Designing a minibinder against a HIRAN domain-containing protein

How can a small helical protein cover exposed aromatic rings and also satisfy the charged and polar groups around them? That is the problem posed by this site on a HIRAN domain-containing protein from Pseudomonadota, where tyrosines and a tryptophan lie among lysines, an arginine and stretches of loop backbone.

Target sequence: MRFLLTISLLCWLATAQAESIRVLVQNSPLAGSQYYAVGELWQEMKVGDGLDLFREPDNKHDRNAIRVEWRGHKLGYVPRAQNRAVAAAMDAGDRLTARVSSLSDNKNPWQRVAFEVFVEL

Starting binder, 72 residues: SNFDFSEIEDLLEEYGDEYGDHIREFIELVRNGASLEEIIELAAFLDSVSEDHVEPFDSVIDRLEAEEAALQ

Here is the predicted structure of the unmutated complex.
């Protein structure tokens, strides 16, 4: 009887420690999106969808460049004015993730897609 | 080049001398027939630093995309 109760408690504690923690760093508009795949993917994208961030340290124009992808498709970049701290964190080995925070069918590309950036702990 | 760059050249006042060399580079890349990917990468950078939509680059890119598709 008492042995079975202790096994159950240990299993409960193990599952409780599996949770991840992430810290919101910024909410950014998507830069350059009119030149990449957003228009073709618009009907498939949803608020809350995961986005992948990739450093482009060899980008000829911006050594802090961070490419934004949705399911392997290039969508654009983190804006130049907002990329310095995120690029530094990524280069230091921190894990940065992102997700779609808003979608709006707007004539201005900078108002179409916004995303949140998180540091994963 | 068949492009009228006057609207793009006017952006030099808005973005100042910091980005003016990149705006001049865009014009030269188009005039010299650089790859569409290279021209788009520079346009995306200039869009990124504007912190708002920069329409004059879009029309040049759209025309170049149409020309590339017509060669298919």
């Amino acid at each position: 009887m008492r042995f079975l109760l202790t096994i159950s408690l240990l299993c409960w504690l193990a599952t409780a420690q599996a949770e991840s923690i992430r810290v919101l760093v910024q909410n950014s508009p998507l830069a350059g999106s009119q030149y990449y795949a957003v228009g073709e993917l618009w009907q498939e994208m949803k608020v809350g969808d995961g986005l992948d961030l990739f450093r482009e340290p060899d980008n000829k124009h911006d050594r802090n460049a961070i490419r934004v992808e949705w399911r392997g498709h290039k969508l654009g970049y983190v804006p130049r004015a907002q990329n310095r701290a995120v690029a530094a964190a990524m280069d230091a080995g921190d894990r940065l993730t992102a997700r779609v925070s808003s979608l709006s069918d707007n004539k201005n590309p900078w108002q179409r897609v916004a995303f949140e950036v998180f540091v994963e702990l | 080049s068949n492009f009228d760059f006057s609207e793009i050249e006017d952006l030099l006042e808005e973005y100042g001398d910091e980005y003016g060399d990149h705006i001049r580079e865009f014009i030269e890349l188009v005039r010299n027939g650089a790859s569409l990917e290279e021209i788009i990468e520079l346009a995306a950078f200039l869009d990124s630093v504007s912190e708002d939509h920069v329409e004059p680059f879009d029309s040049v890119i759209d025309r170049l995309e149409a020309e590339e598709a017509a060669l298919q």

The binder initially meets the target mainly through helix 3, helped by the following loop and helix 4. Each round mutates the baseline, meaning the best design so far, and is compared with it. Every structure and binding effect described here comes from computation rather than measurement.

Round 1. What happens on changing binder glutamate 41 to aspartate and glutamate 55 to asparagine? Glu41, in helix 3, sits near the like charge of target Glu56, while Glu55, in helix 4, has no lasting contact.

Prediction: The variant ranks far lower and cannot be placed reliably on the target. With both mutations made together, neither can be singled out.

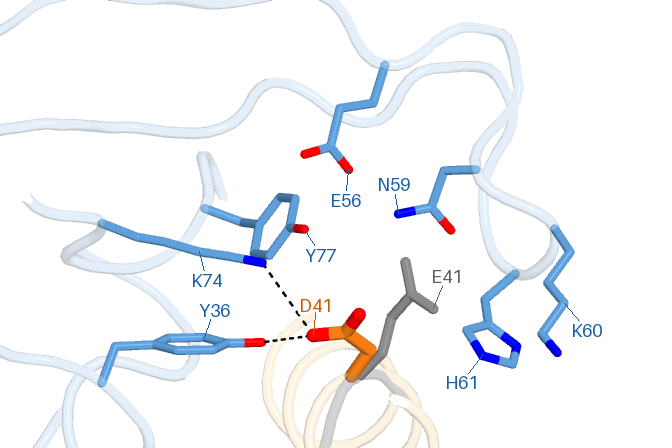
Glutamate 41 to aspartate, with the old side chain gray, the new one orange and target residues, including Tyr36, Glu56 and Lys74, blue. In every panel, a dashed line is a polar contact in that particular model; the text goes by what most predictions agree on, which may be fewer bonds.

Round 2. What follows from changing histidine 22 to alanine in binder helix 2, where the histidine only grazes target His61?

Prediction: The modelled interface improves, and Ala22 joins the baseline. The alanine makes no persistent target contact, so the benefit may come from removing a bulky, polar ring that contributes little.

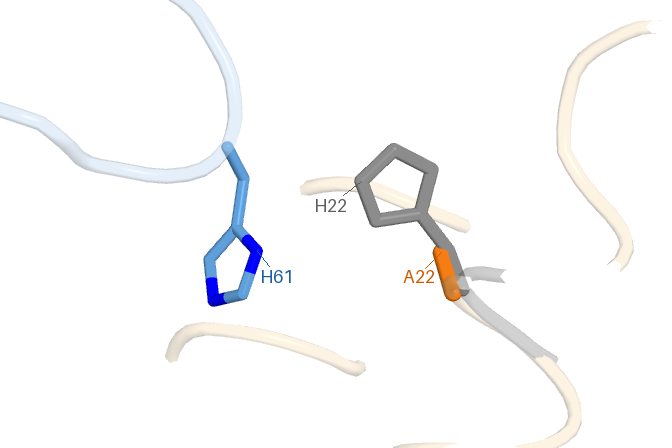
Histidine 22 to alanine, beside target His61.

Round 3. Binder Val49, in helix 3, rests against target Arg80. How does changing valine 49 to tyrosine fare?

Prediction: It scores far below the baseline. The tyrosine still lies against Arg80, which binder Phe45 now also touches. Binder Ser48 changes its hydrogen bonding to the Arg80 backbone, and binder His53 loses a hydrogen bond to target Gln34, suggesting that the larger ring shifts the fit.

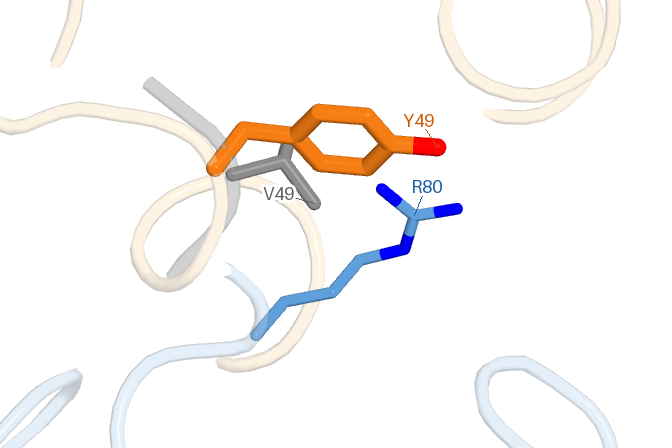
Valine 49 to tyrosine, beside target Arg80.

Round 4. What about alanine 43 to phenylalanine, where binder helix 3 meets target Tyr35?

Prediction: This is expected to be a much weaker binder, and no dependable bound arrangement emerges. Aromatic rings can stack, but a space that suits a methyl group probably cannot hold one.

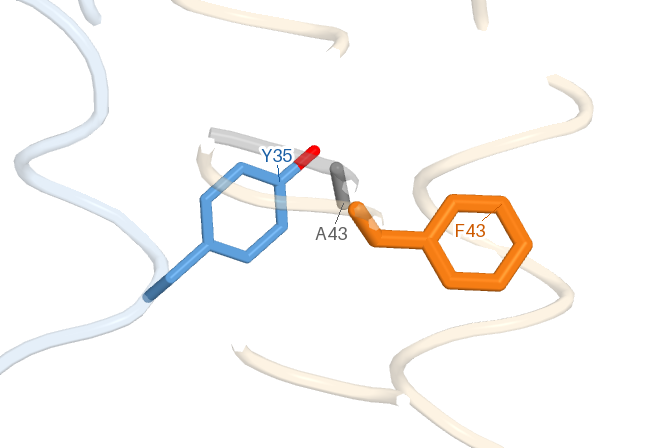
Alanine 43 to phenylalanine, beside target Tyr35.

Round 5. What if glutamate 41 to aspartate is combined with valine 49 to tyrosine? In the baseline, these helix 3 residues lie near target Glu56 and against target Arg80, respectively.

Prediction: The pair ranks higher, and both mutations are carried forward. Asp41 hydrogen-bonds to target Tyr36 and nestles against target Lys74 in a salt bridge. Tyr49 keeps the Arg80 contact and hydrogen-bonds to the backbone of target His61. Binder helix 2 also engages, with Ala22 touching His61 and Glu25 bonding to target Lys60 and His61, although some helix 3 contacts are lost.

Comparison with round 3 shows that Asp41 helps when Tyr49 is present, perhaps because the shorter acid trades repulsion for attraction. Yet Asp41 also appears in the poor variant of round 1, so its value seems to depend on the accompanying sequence.

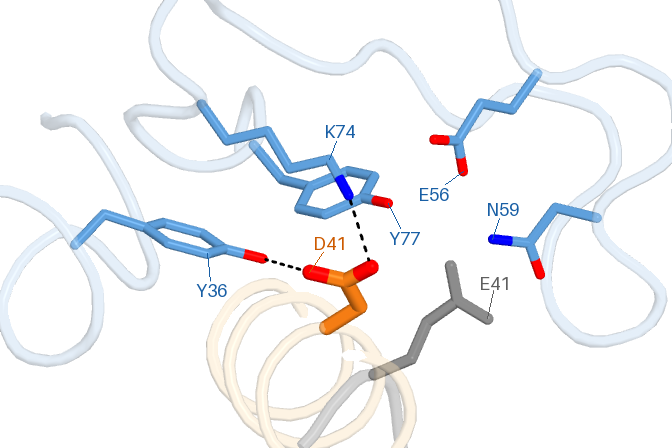
Glutamate 41 to aspartate, with target Tyr36, Glu56 and Lys74.

Round 6. What comes of changing glutamate 37 to tryptophan and glutamate 51 to tryptophan? Glu37, in binder helix 3, forms a salt bridge with target Lys74. Glu51, in the following loop, hydrogen-bonds to target Asn108 and leans on target Trp110.

Prediction: The modelled interface deteriorates sharply, leaving the binder's position uncertain. Lost polar partnerships or added bulk at either position could be responsible.

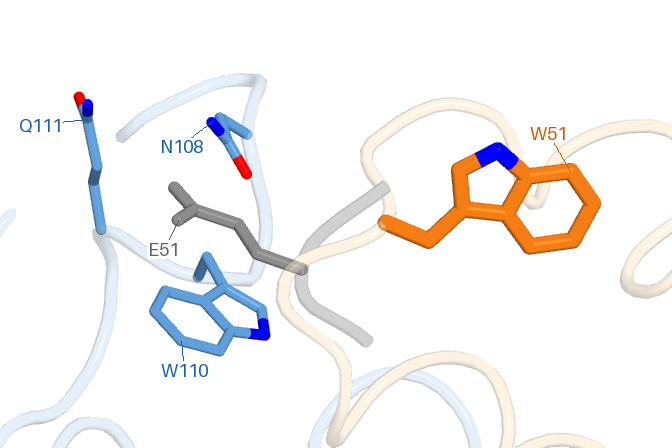
Glutamate 51 to tryptophan, with target Asn108, Trp110 and Gln111.

Round 7. The binder's loop residue Ser50 just brushes target Trp110. What does serine 50 to valine do?

Prediction: The design ranks far lower. Valine finds no regular partner, and the salt bridge from binder Glu37 to target Lys74 disappears, although binder Asp47 gains contact with Trp110. A branched side chain may distort the turn out of helix 3.

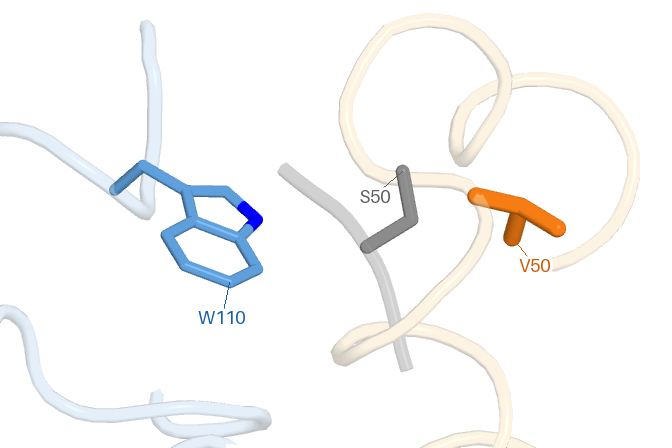
Serine 50 to valine, near target Trp110.

Round 8. How does the binder respond to phenylalanine 57 to leucine in helix 4, where the ring makes only glancing contact with target Tyr35?

Prediction: It scores far below the baseline. Leucine touches Tyr35 just as lightly, but binder Ala22 and Glu25 lose contacts with target His61. These distant changes suggest that Phe57 helps hold the binder's helices in position.

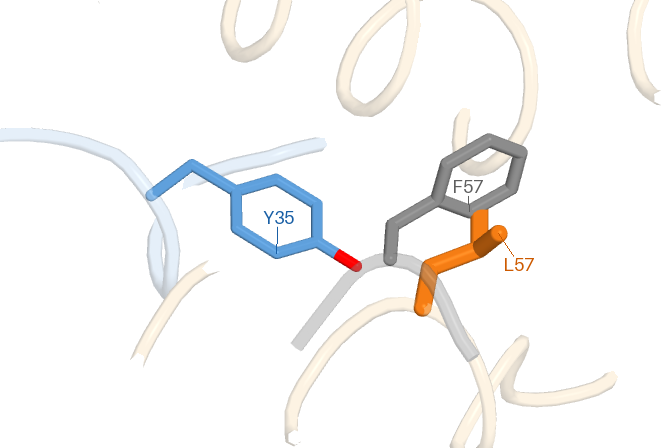
Phenylalanine 57 to leucine, near target Tyr35.

Round 9. What is the effect of glycine 16 to serine together with tyrosine 49 to aspartate? Gly16 lies in a binder loop without a consistent target partner, while Tyr49 contacts target Arg80 and the backbone of target His61.

Prediction: A much weaker binder is expected. Ser16 stays unengaged and Asp49 forms a salt bridge with Arg80, but the hydrogen bond to the His61 backbone goes, as do helix 2 contacts with target Lys60 and His61. The new charge pair apparently cannot compensate, though losing a flexible glycine may also matter.

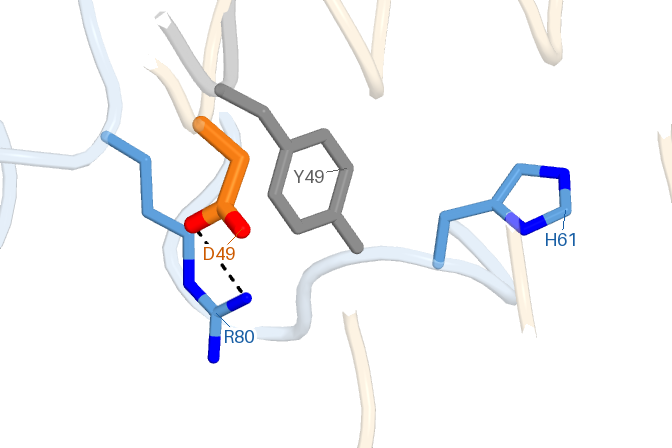
Tyrosine 49 to aspartate, with target His61 and Arg80.

Round 10. What if the only mutation is glutamate 51 to leucine, at the binder loop position that contacts target Asn108 and Trp110?

Prediction: The variant ranks far lower, with no trustworthy placement. Leucine could offer the tryptophan a nonpolar surface, but its side chain cannot hydrogen-bond to Asn108. A need for that polar link would also fit round 6.

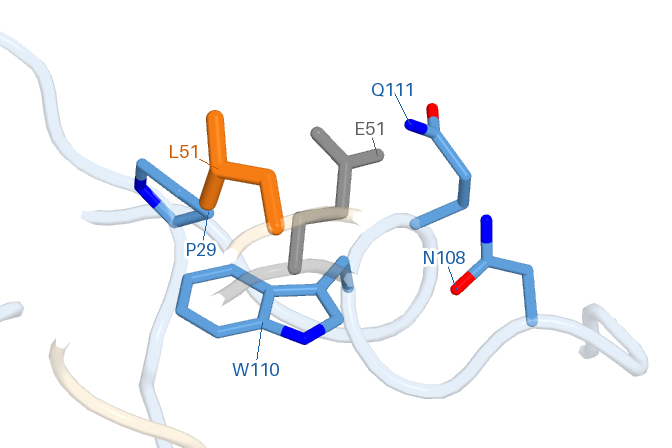
Glutamate 51 to leucine, with target Pro29, Asn108, Trp110 and Gln111.

Round 11. Ser48, in binder helix 3, shares a backbone-to-backbone hydrogen bond with target Arg80. How does serine 48 to tyrosine turn out?

Prediction: The modelled interface deteriorates greatly, and the complex is poorly defined. Backbones that approach so closely probably leave no room for a tyrosine ring.

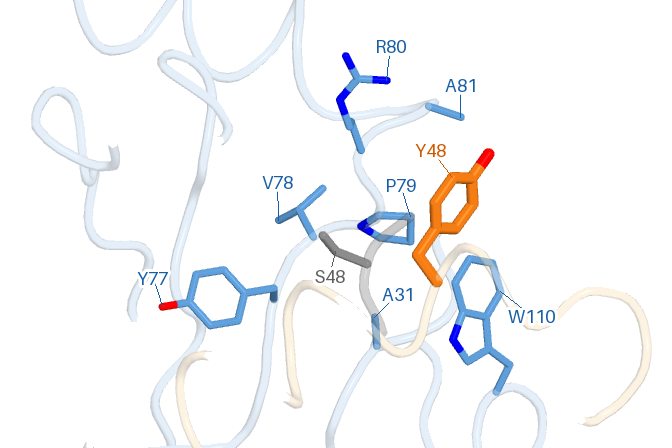
Serine 48 to tyrosine, overlaid on the earlier design's pose, with target Tyr77, Pro79, Arg80 and Trp110.

Round 12. And alanine 44 to tryptophan, where binder helix 3 sits against target Gly32 and Tyr36?

Prediction: This scores far below the baseline and yields no convincing bound structure. The alanine appears to fit snugly, so tryptophan would probably push the helix away.

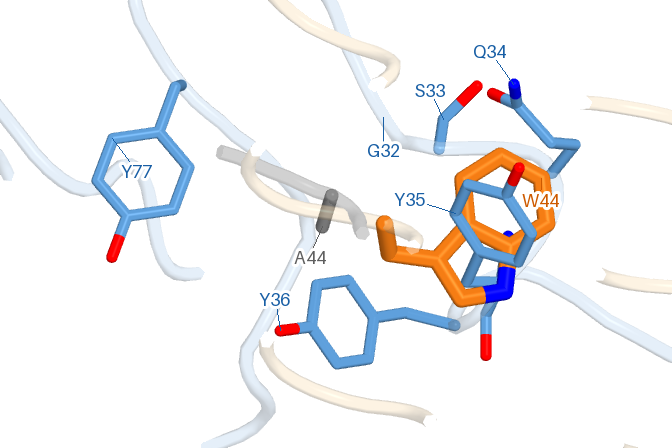
Alanine 44 to tryptophan, overlaid on the earlier design's pose, with target Gly32, Tyr35, Tyr36 and Tyr77.

Round 13. Glu25, in binder helix 2, pairs with the charge of target Lys60 and both touches and hydrogen-bonds to target His61. What follows from glutamate 25 to tyrosine?

Prediction: The result is expected to be a far weaker binder, with its orientation unresolved. Tyrosine can hydrogen-bond, but it lacks the negative charge that likely secures this helix to Lys60.

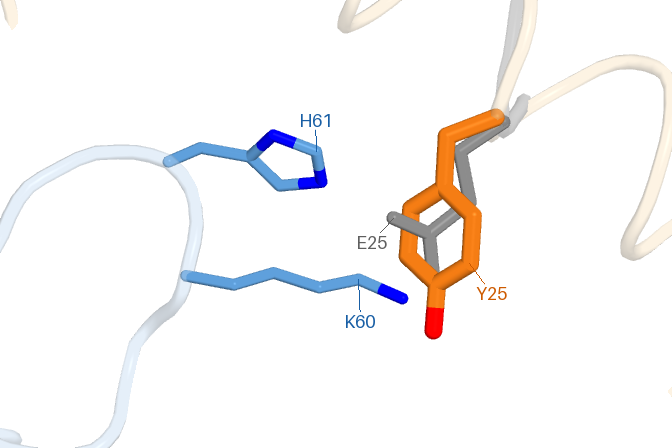
Glutamate 25 to tyrosine, overlaid on the earlier design's pose, with target Lys60 and His61.

Round 14. What does isoleucine 61 to tryptophan do in binder helix 4, where the isoleucine lies against target Tyr35?

Prediction: It ranks far lower. Tryptophan still meets Tyr35, and helix 3 gains some contacts, but binder Ala22 and Glu25 lose links to target His61, and binder Glu37 parts from target Lys74. The larger ring may tilt the binder.

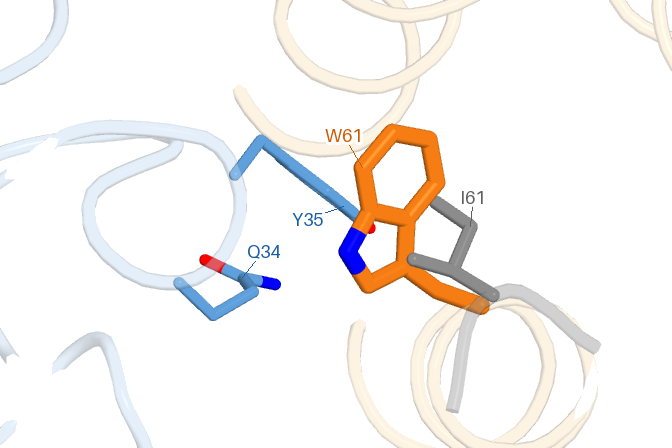
Isoleucine 61 to tryptophan, with the old binder overlaid on the new pose, beside target Gln34 and Tyr35.

Round 15. What happens with aspartate 41 to glutamate plus histidine 53 to tyrosine? Binder Asp41 bonds to target Tyr36 and Lys74, while His53, in the binder's loop, skims target Gln34.

Prediction: The modelled interface deteriorates markedly. Tyr53 reaches target Pro109, but Glu41 only brushes target Tyr36, His61 and Lys74, without the aspartate's hydrogen bond or salt bridge. This fits a preference for the shorter acid, although the effect of Tyr53 cannot be separated.

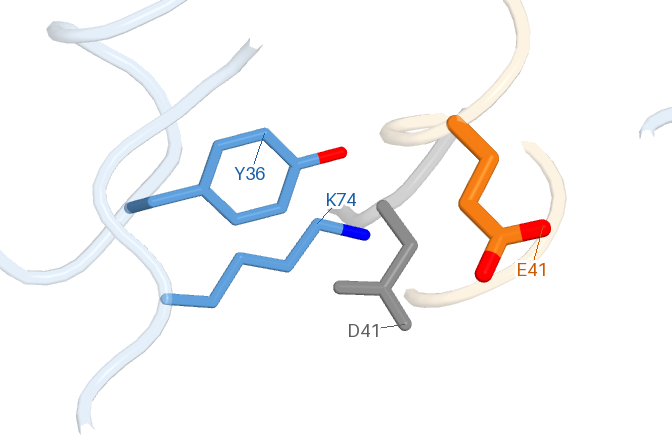
Aspartate 41 to glutamate, with target Tyr36 and Lys74.

Round 16. Asp58, in binder helix 4, touches target Tyr35 and hydrogen-bonds to it. How does aspartate 58 to leucine fare?

Prediction: The variant scores above the baseline and replaces it. Leucine stays against Tyr35 without the hydrogen bond, and binder Ala44 loses contact with target Gly32. A nonpolar side chain plausibly suits the ring better than a carboxylate, which is costly to remove from water.

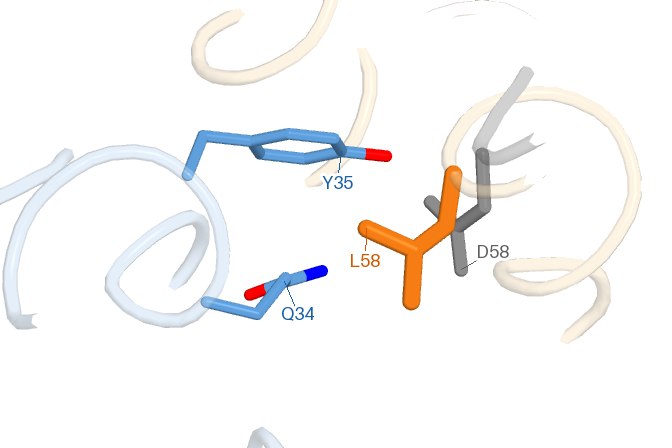
Aspartate 58 to leucine, with target Gln34 and Tyr35.

Round 17. What about glutamate 25 to proline, replacing the binder helix 2 residue that bonds to target Lys60 and His61?

Prediction: The design ranks far lower and has no reliable position on the target. As in round 13, losing the charge is a likely cause, and proline may also disrupt the helix.

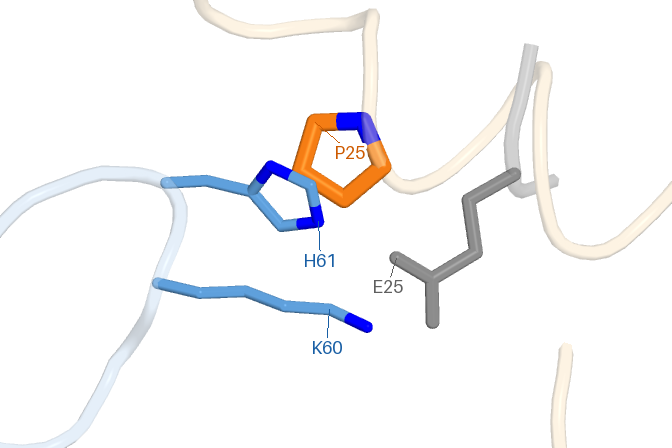
Glutamate 25 to proline, overlaid on the earlier design's pose, with target Lys60 and His61.

Round 18. What results from phenylalanine 57 to tryptophan, at the binder helix 4 position that lightly touches target Tyr35?

Prediction: This is expected to be a much weaker binder, and no clear complex emerges. Since the smaller leucine also fares poorly, phenylalanine's particular shape may support the binder's fold. Its slight target contact does not explain the result.

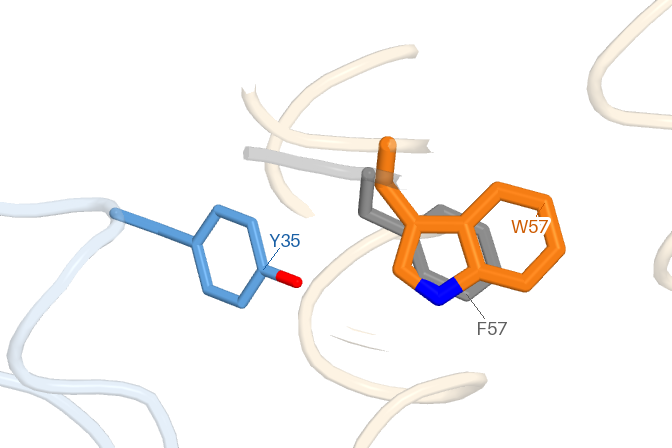
Phenylalanine 57 to tryptophan, near target Tyr35.

The best design overall comes from round 16 and ranks far higher than the start. It carries histidine 22 to alanine, glutamate 41 to aspartate, valine 49 to tyrosine and aspartate 58 to leucine, and its interface is predicted with confidence.

Final sequence: SNFDFSEIEDLLEEYGDEYGDAIREFIELVRNGASLEEIIDLAAFLDSYSEDHVEPFLSVIDRLEAEEAALQ

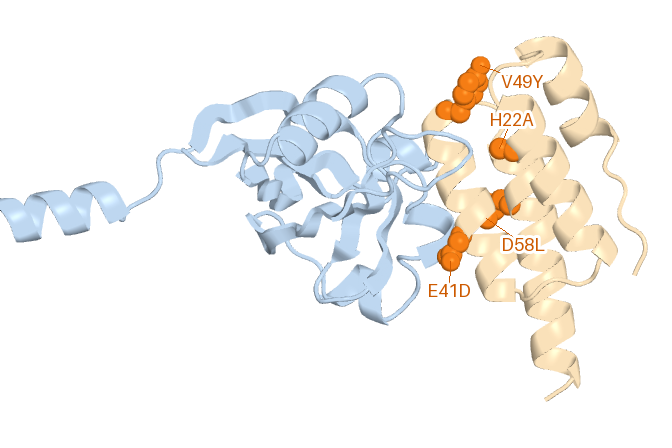
The whole final complex, with the target pale blue, the binder pale orange and the side chains that differ from the start as orange spheres.

What, then, does this target want from a binder? The predictions favor a closely seated helix 3, with small residues at binder positions 43, 44 and 48 facing target Tyr35, Tyr36 and the Arg80 backbone. In the final model, binder Phe45 lies against target Asn59, His61, Asp62 and Tyr77, while binder Asp47 hydrogen-bonds to target Gly32, Gln34 and Trp110, though neither position is tested by mutation.

Around this center, they favor well-placed acids: binder Glu25 for target Lys60 and His61, binder Glu37 and the short Asp41 for target Lys74, and binder Glu51 for target Asn108. Binder Tyr49 covers target Arg80, but is favored only alongside Asp41. Target Tyr35 is best served by medium-sized nonpolar side chains, the binder's Leu58 and Ile61, and target His61 by a small alanine at binder position 22.

The predictions argue against large rings at binder positions 43, 44, 48 and 61, and against removing the acids at 25 and 51. They also favor keeping binder Ser50 and Phe57, whose replacements are costly even though these residues hardly reach the target.